Student: The target is a bacterial nucleotidyltransferase domain-containing protein.

Target sequence: MKIHGATKTELNKILKRVIDAYQPEKIILFGSYAYGKPDSDSDLDLLIIKKTSDRFIDRWINIRQIVSDPKRSIPFDPIVLTPEEIEERLAMGDQFVEEIIKKGEVLYAA

Starting minibinder: RKLSKRFRKAKFKLDMILEDIKENGAFAEERKQIEELIKDWEEYAKTKDDEEFLAFLKKFRKELKAQ

Predicted complex (target, then binder):
């Protein structure tokens, strides 16, 4: 991971909030900050892996509430998938999920 | 053909959201949050002249209204 300055500070705040409040199994950094060339428009791209029966929409809304910060200057829009959804997408040959699993950086594992 | 990275992420999320809505519906507040997300992506796509992303977002809005 090559994240510096204010972006690193924001990432660390987000990680702490998510770990403390949501207790996921794993958090993976992907996209420009993990294996691309980030620019001023780049998101902090996190895949959060959580064992849950919650609907995808409810997981997304819950995480947005947990990490809500009106002072945050960097775009943040995470994806929350269950381990079963990861397996299903890999079995289907989903290139988006394959890229994250192959090239992403694990930031947290329970 | 290769989609932009932001378009690929948006497509993945919106496809998951739509499937969830088709099965379970969505409340007014959830629809409002989805609309705000789409608006942000539309502004991004316009700035980058990403016609395929804009076409996808237009199609998604129609499908969302049908739910």
């Amino acid at each position: 991971m090559k994240i510096h300055g204010a972006t690193k500070t924001e990432l660390n705040k987000i990680l702490k909030r998510v770990i403390d409040a949501y207790q996921p199994e794993k958090i993976i950094l992907f996209g420009s900050y993990a294996y691309g060339k980030p620019d001023s428009d780049s998101d902090l791209d996190l895949l959060i892996i959580k064992k849950t029966s919650d609907r995808f929409i409810d997981r997304w809304i819950n995480i947005r509430q947990i990490v809500s910060d009106p002072k945050r200057s960097i775009p943040f829009d995470p994806i929350v998938l269950t381990p079963e959804e990861i397996e299903e997408r890999l079995a289907m040959g989903d290139q988006f999920v394959e890229e994250i699993i192959k090239k992403g950086e694990v930031l947290y594992a329970a | 053909r290769k989609l932009s990275k932001r378009f690929r992420k948006a497509k993945f999320k919106l496809d998951m959201i739509l499937e969830d809505i088709k099965e379970n519906g969505a409340f007014a507040e959830e629809r409002k949050q989805i609309e705000e997300l789409i608006k942000d992506w539309e502004e991004y796509a316009k700035t980058k002249d990403d016609e395929e992303f804009l076409a996808f977002l237009k199609k998604f809005r129609k499908e969302l209204k049908a739910q």

All structures and binding effects here are computed, not measured in a laboratory.

Is R6H+Y44R predicted to raise affinity?

Tutor: No, predicted affinity is about unchanged, so the starting sequence remains our working design. Binder R6, on helix 1, forms a salt bridge with target D43 and a hydrogen bond to the backbone of target D41. Histidine keeps neither, but the new R44 on helix 2 pairs with D43, which may compensate.

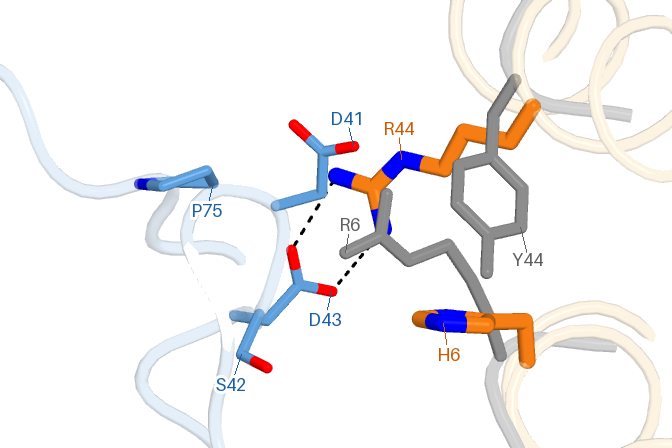
R6H+Y44R near target D41 and D43, with old side chains in gray, new ones in orange and target residues in blue. Only one of the repeated predictions is pictured each time, with dashes for its possible hydrogen bonds; the text goes by what most predictions agree on, which may be fewer bonds.

Student: Say we put R6K+R8A+G25E into the binder. Gain, loss, or no real change?

Tutor: A predicted loss. K6 preserves arginine's contacts, but A8 cannot make the salt bridge to target E99, and replacing the loop glycine removes a backbone hydrogen bond to target R55. Either could explain the drop.

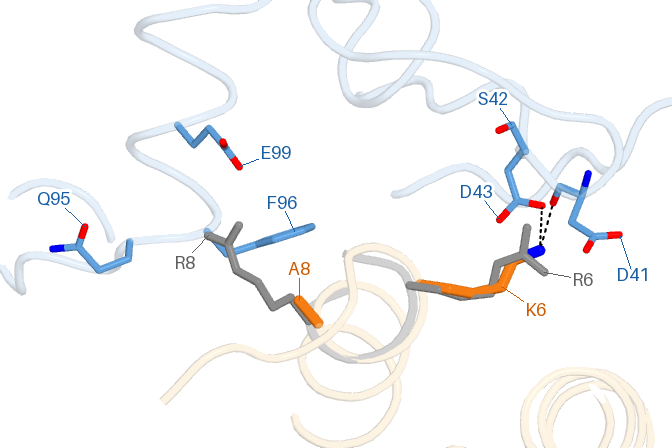
R6K and R8A with target D41, D43, F96 and E99.

Student: Give a verdict on K13L+Q33H: tighter, looser, or the same?

Tutor: Tighter in the prediction, and both mutations enter the working design. Binder K13 paired with target D77 and hydrogen-bonded to the P78 backbone. Leucine instead rests against target F56 and W60, while H33 retains glutamine's packing with W60 and I61. Binder I34 also gains contact with target I57, and binder W41 with target D77. Covering the aromatic patch plausibly outweighs the lost polar bonds, though neither mutation is tested alone.

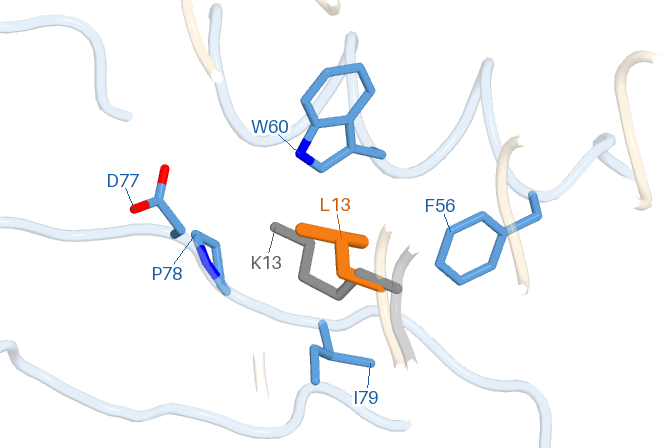
K13L among target F56, W60, D77, P78 and I79.

Student: Would I17V+I21F+E36M improve affinity?

Tutor: No, it reduces computed affinity. The shorter V17 still reaches target F56 but no longer W60, and M36 gives up the salt bridge that binder E36 makes with target R64. F21 meets target I57 much as isoleucine did, so its ring seems to offer little in return.

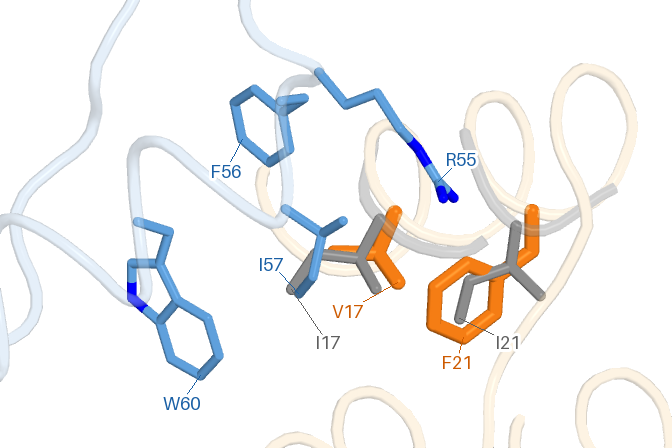
I17V and I21F beside target F56, I57 and W60.

Student: Suppose we introduce K9R+L13P. Does binding gain, lose, or hold?

Tutor: It is expected to lose. Binder K9 bridges target D43 and D45, hydrogen-bonds to the D77 backbone, and lies against F30, I79 and F96. Arginine has the same charge yet engages only D45. P13 trades target W60 for I79, and proline, lacking a backbone NH, may also disturb helix 1.

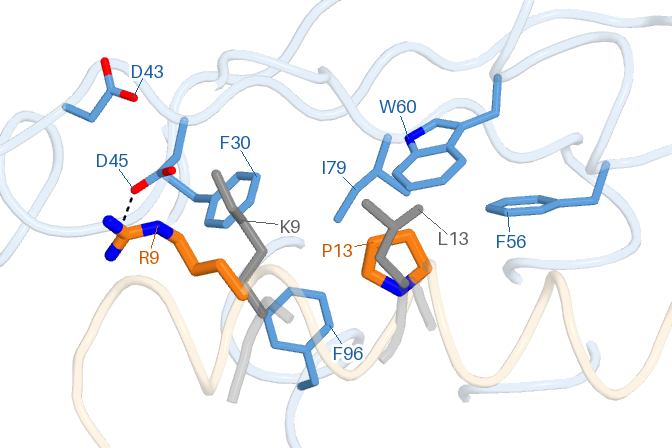
K9R+L13P with target D43, D45, F56, W60 and I79.

Student: Tighter, looser, or the same for I17L+W41Y?

Tutor: Tighter, as modelled, so both are carried forward. L17 keeps target F56 and W60 and adds I57. Leucine is the same size as isoleucine but branches farther from the backbone, which may fit this patch better. Y41 only brushes target D77, where tryptophan packed. Meanwhile, binder K5 gains contacts with target K37 and D39, and binder R6 exchanges its hydrogen bond to target D41 for a salt bridge with D77. The credit could be shared.

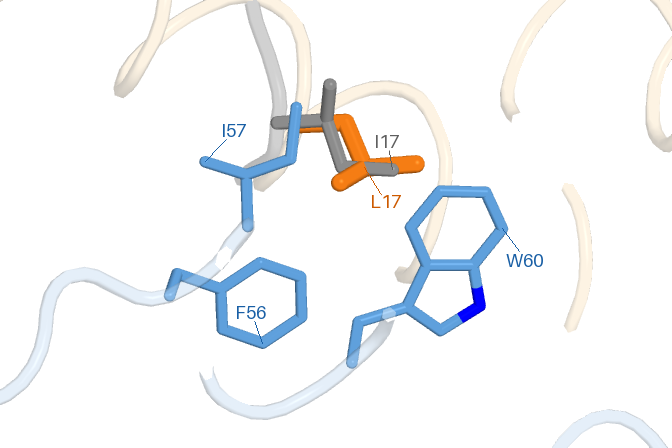
I17L against target F56, I57 and W60.

Student: Is K5M+E51P an affinity-raising pair?

Tutor: No, predicted affinity hardly moves, and the working design stays. Binder K5 hydrogen-bonds to the backbone of target K37 and pairs with D39, whereas methionine settles against target F30 and G31. That looks like an even exchange of polar contacts for packing. Binder position 51, on helix 3, has no lasting contact either way.

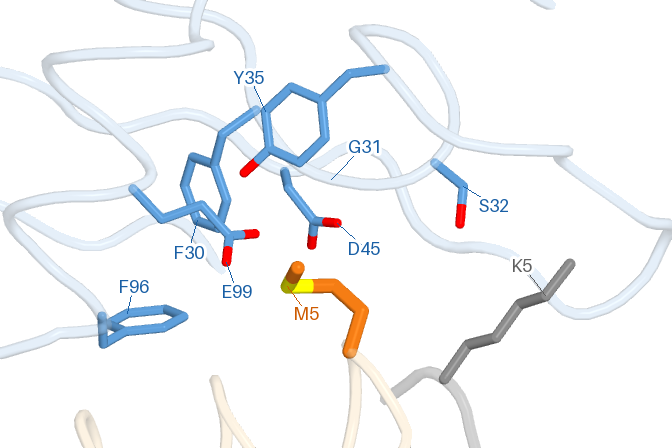
K5M near target F30, G31 and Y35.

Student: Say the binder carries L13V+L17Y. Gain, loss, or no real change?

Tutor: A large predicted loss. V13 leaves target F56 and W60 for I79, and Y17 holds F56 and I57 but not W60. Both binder positions thus let go of the tryptophan. Valine may be too short and tyrosine too bulky to cover the patch as the leucines do.

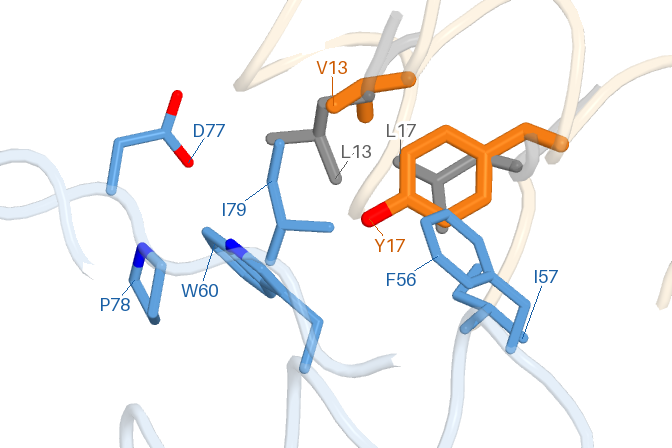
L13V+L17Y with target F56, I57, W60 and I79.

Student: What is the verdict on R8G+D20L+K48N?

Tutor: Much looser, by the calculation. Binder D20 pairs with target R55 and accepts a hydrogen bond from the I57 backbone; leucine sits there but can do neither. G8 loses the salt bridge to target E99, and N48 the one to target D41. Glycine may also destabilize the helix. With so much removed at once, the blame cannot be apportioned.

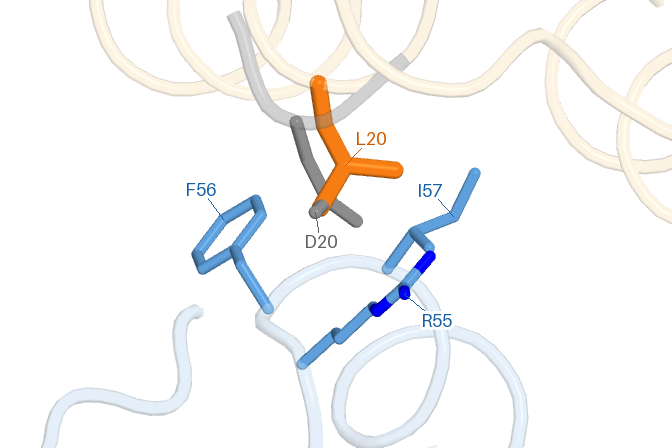
D20L beside target R55, F56 and I57.

Student: Does L17M+E30R+I34V increase affinity?

Tutor: No, computed affinity is about level, so it is not kept. Binder E30 sits near the like-charged target D58. Arginine makes a salt bridge there but comes close to target R55, perhaps swapping one repulsion for another. M17 drops target I57 and V34 drops target W60, while binder Y44 gains a hydrogen bond to target D41. The changes may cancel.

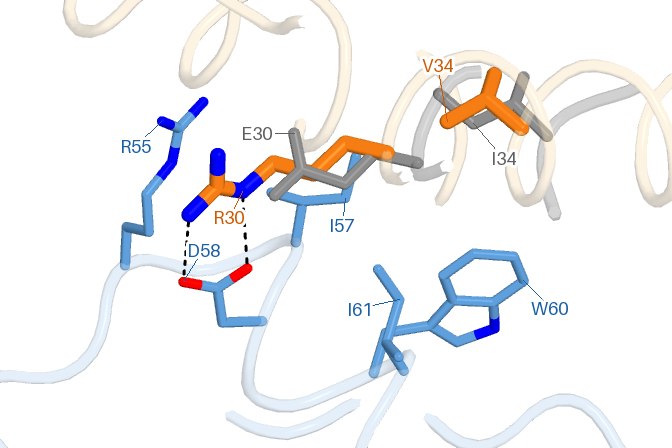
E30R and I34V with target R55, I57, D58 and W60.

Student: And if we engineer in E30Q+I38L+K65A, is that a gain, a loss, or neither?

Tutor: A predicted gain, and all three join the working design. Q30 preserves glutamate's packing against target I57 and I61, and its neutral amide hydrogen-bonds to D58 where like charges faced each other. That is the likeliest explanation, since binder positions 38 and 65 have no stable contact before or after, but they could contribute indirectly.

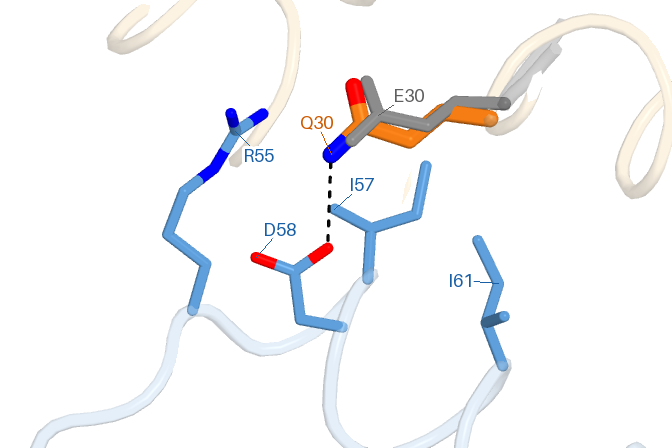
E30Q near target I57, D58 and I61.

Student: Your verdict on K5M+T47S: tighter, looser, or the same?

Tutor: About the same in the model, so neither is adopted. M5 again replaces the hydrogen bond to the target's K37 backbone with packing against F30 and G31. Binder position 47 does not engage the target as either threonine or serine.

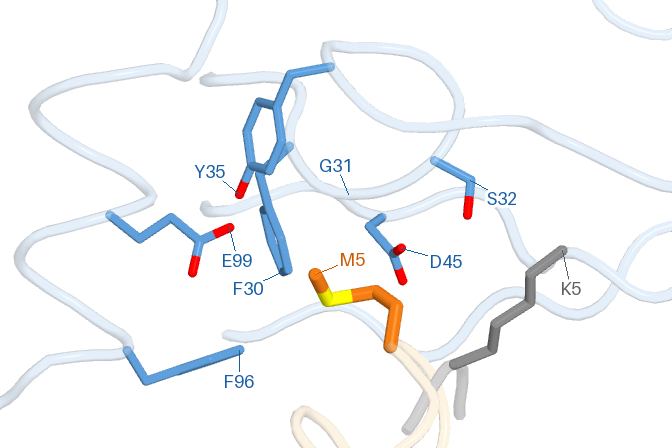
K5M alongside target F30, G31 and S32.

Student: Is K2P+K32A+E43A a gain-of-affinity mutant?

Tutor: No, expected affinity is essentially unchanged, and the working design stands. None of these binder positions holds a contact with the target before or after, which probably explains why their charges are dispensable.

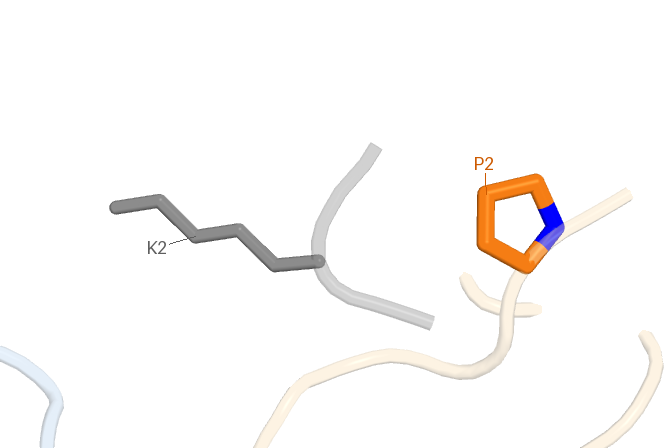
K2P, with the old binder overlaid on the new pose and no target residue near enough to draw.

Student: Say we make E29N+K32A. Gain, loss, or no real change?

Tutor: No real change is predicted, and nothing carries forward. Both positions lie on the binder's helix 2 without a consistent target partner in either form. Binder K5 picks up packing with target D39, to no evident benefit.

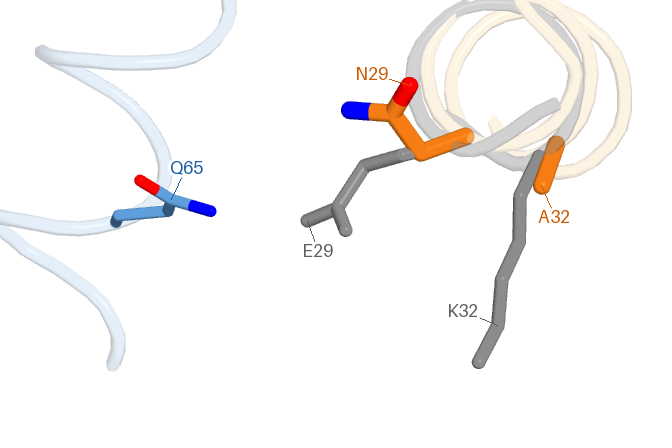
E29N+K32A with target Q65.

Student: Does M16P+L17I come out tighter, looser, or the same?

Tutor: Looser, in the prediction. The mutated residues' contacts do not explain it: P16 still meets target F56, and I17 meets F56, I57 and W60. However, binder D20 loses packing with target F56 and I57, and binder I34 with target W60. Proline may distort helix 1, and returning to isoleucine may cost something too.

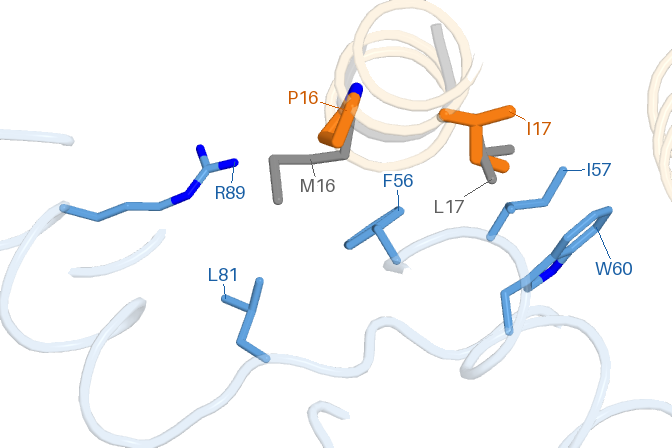
M16P+L17I among target F56, I57, W60 and L81.

Student: Would R6V+L13F+D20E strengthen binding?

Tutor: No, modelled affinity falls. V6 forfeits the salt bridges to target D43 and D77. E20 still pairs with target R55, but the longer side chain misses the I57 backbone hydrogen bond. F13 keeps target F56 and W60, yet binder L17 loses W60, suggesting that the ring crowds its neighbor.

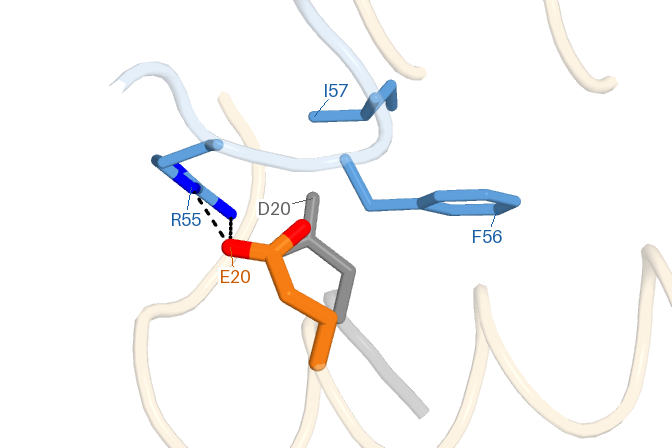
D20E next to target R55, F56 and I57.

Student: With K5M+R6D+E29A, should we expect a gain, a loss, or no real change?

Tutor: No real change in predicted binding, so it is set aside. D6 loses arginine's salt bridges and puts a negative charge near target D45, while M5 lies against target F30, G31 and Y35. Binder position 29 stays disengaged. The new packing may compensate, or R6 may matter less than its contacts suggest.

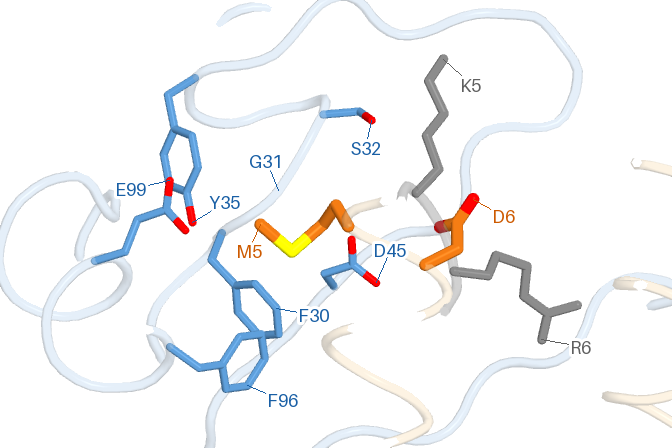
K5M and R6D with target F30, G31, Y35 and D45.

Student: Give a verdict on A28G+E29N.

Tutor: Computed binding is about the same, and the working design is retained. Binder position 28 has no persistent contact as alanine or glycine. N29 merely grazes target I61 and Q65, apparently little different from the unengaged glutamate.

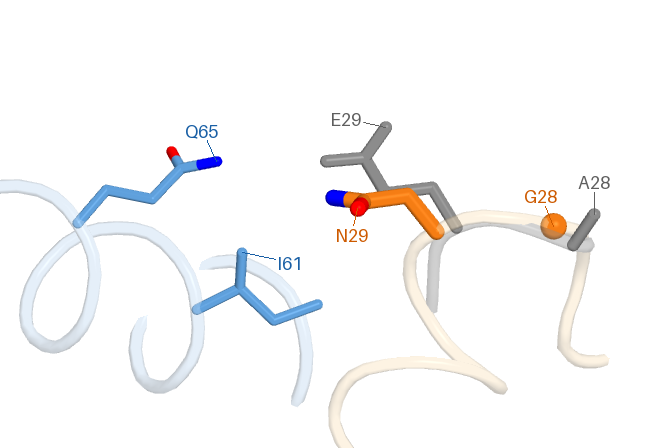
A28G+E29N near target I61 and Q65.

Student: Which design is best overall?

Tutor: The one carrying K13L+I17L+E30Q+Q33H+I38L+W41Y+K65A. It is predicted to bind far better than the start, with a confidently modelled interface.

Final sequence: RKLSKRFRKAKFLLDMLLEDIKENGAFAEQRKHIEELLKDYEEYAKTKDDEEFLAFLKKFRKELAAQ

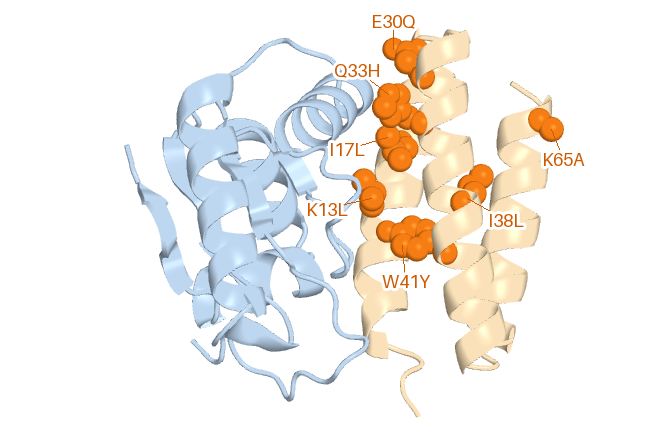
The whole final complex, with the target in pale blue, the binder in pale orange and side chains that differ from the start as orange spheres.

Student: So what does this target want from a binder?

Tutor: The predictions favor well-fitted nonpolar cover for target F56, I57 and W60. The best design supplies leucines at binder positions 13 and 17, supported by M16, I21, H33, I34 and L37. Binder F12 occupies another patch around target I79, L81 and F96, though no mutant tests it.

Around that core, they favor particular polar partners on the binder: lysine at 9 for target D43 and D45, aspartate at 20 for target R55 and the I57 backbone, and neutral glutamine at 30 beside target D58. Binder R8, E36 and K48 seem worth keeping for their salt bridges, and G25 for its backbone hydrogen bond. Binder positions 5 and 6 are more forgiving, and changes confined to positions away from the interface do little.

They disfavor proline within helix 1, valine or aromatic rings at binder positions 13 and 17, and stripping away the surrounding polar partners. Because every mutant combines mutations, each of these single-position preferences remains an inference.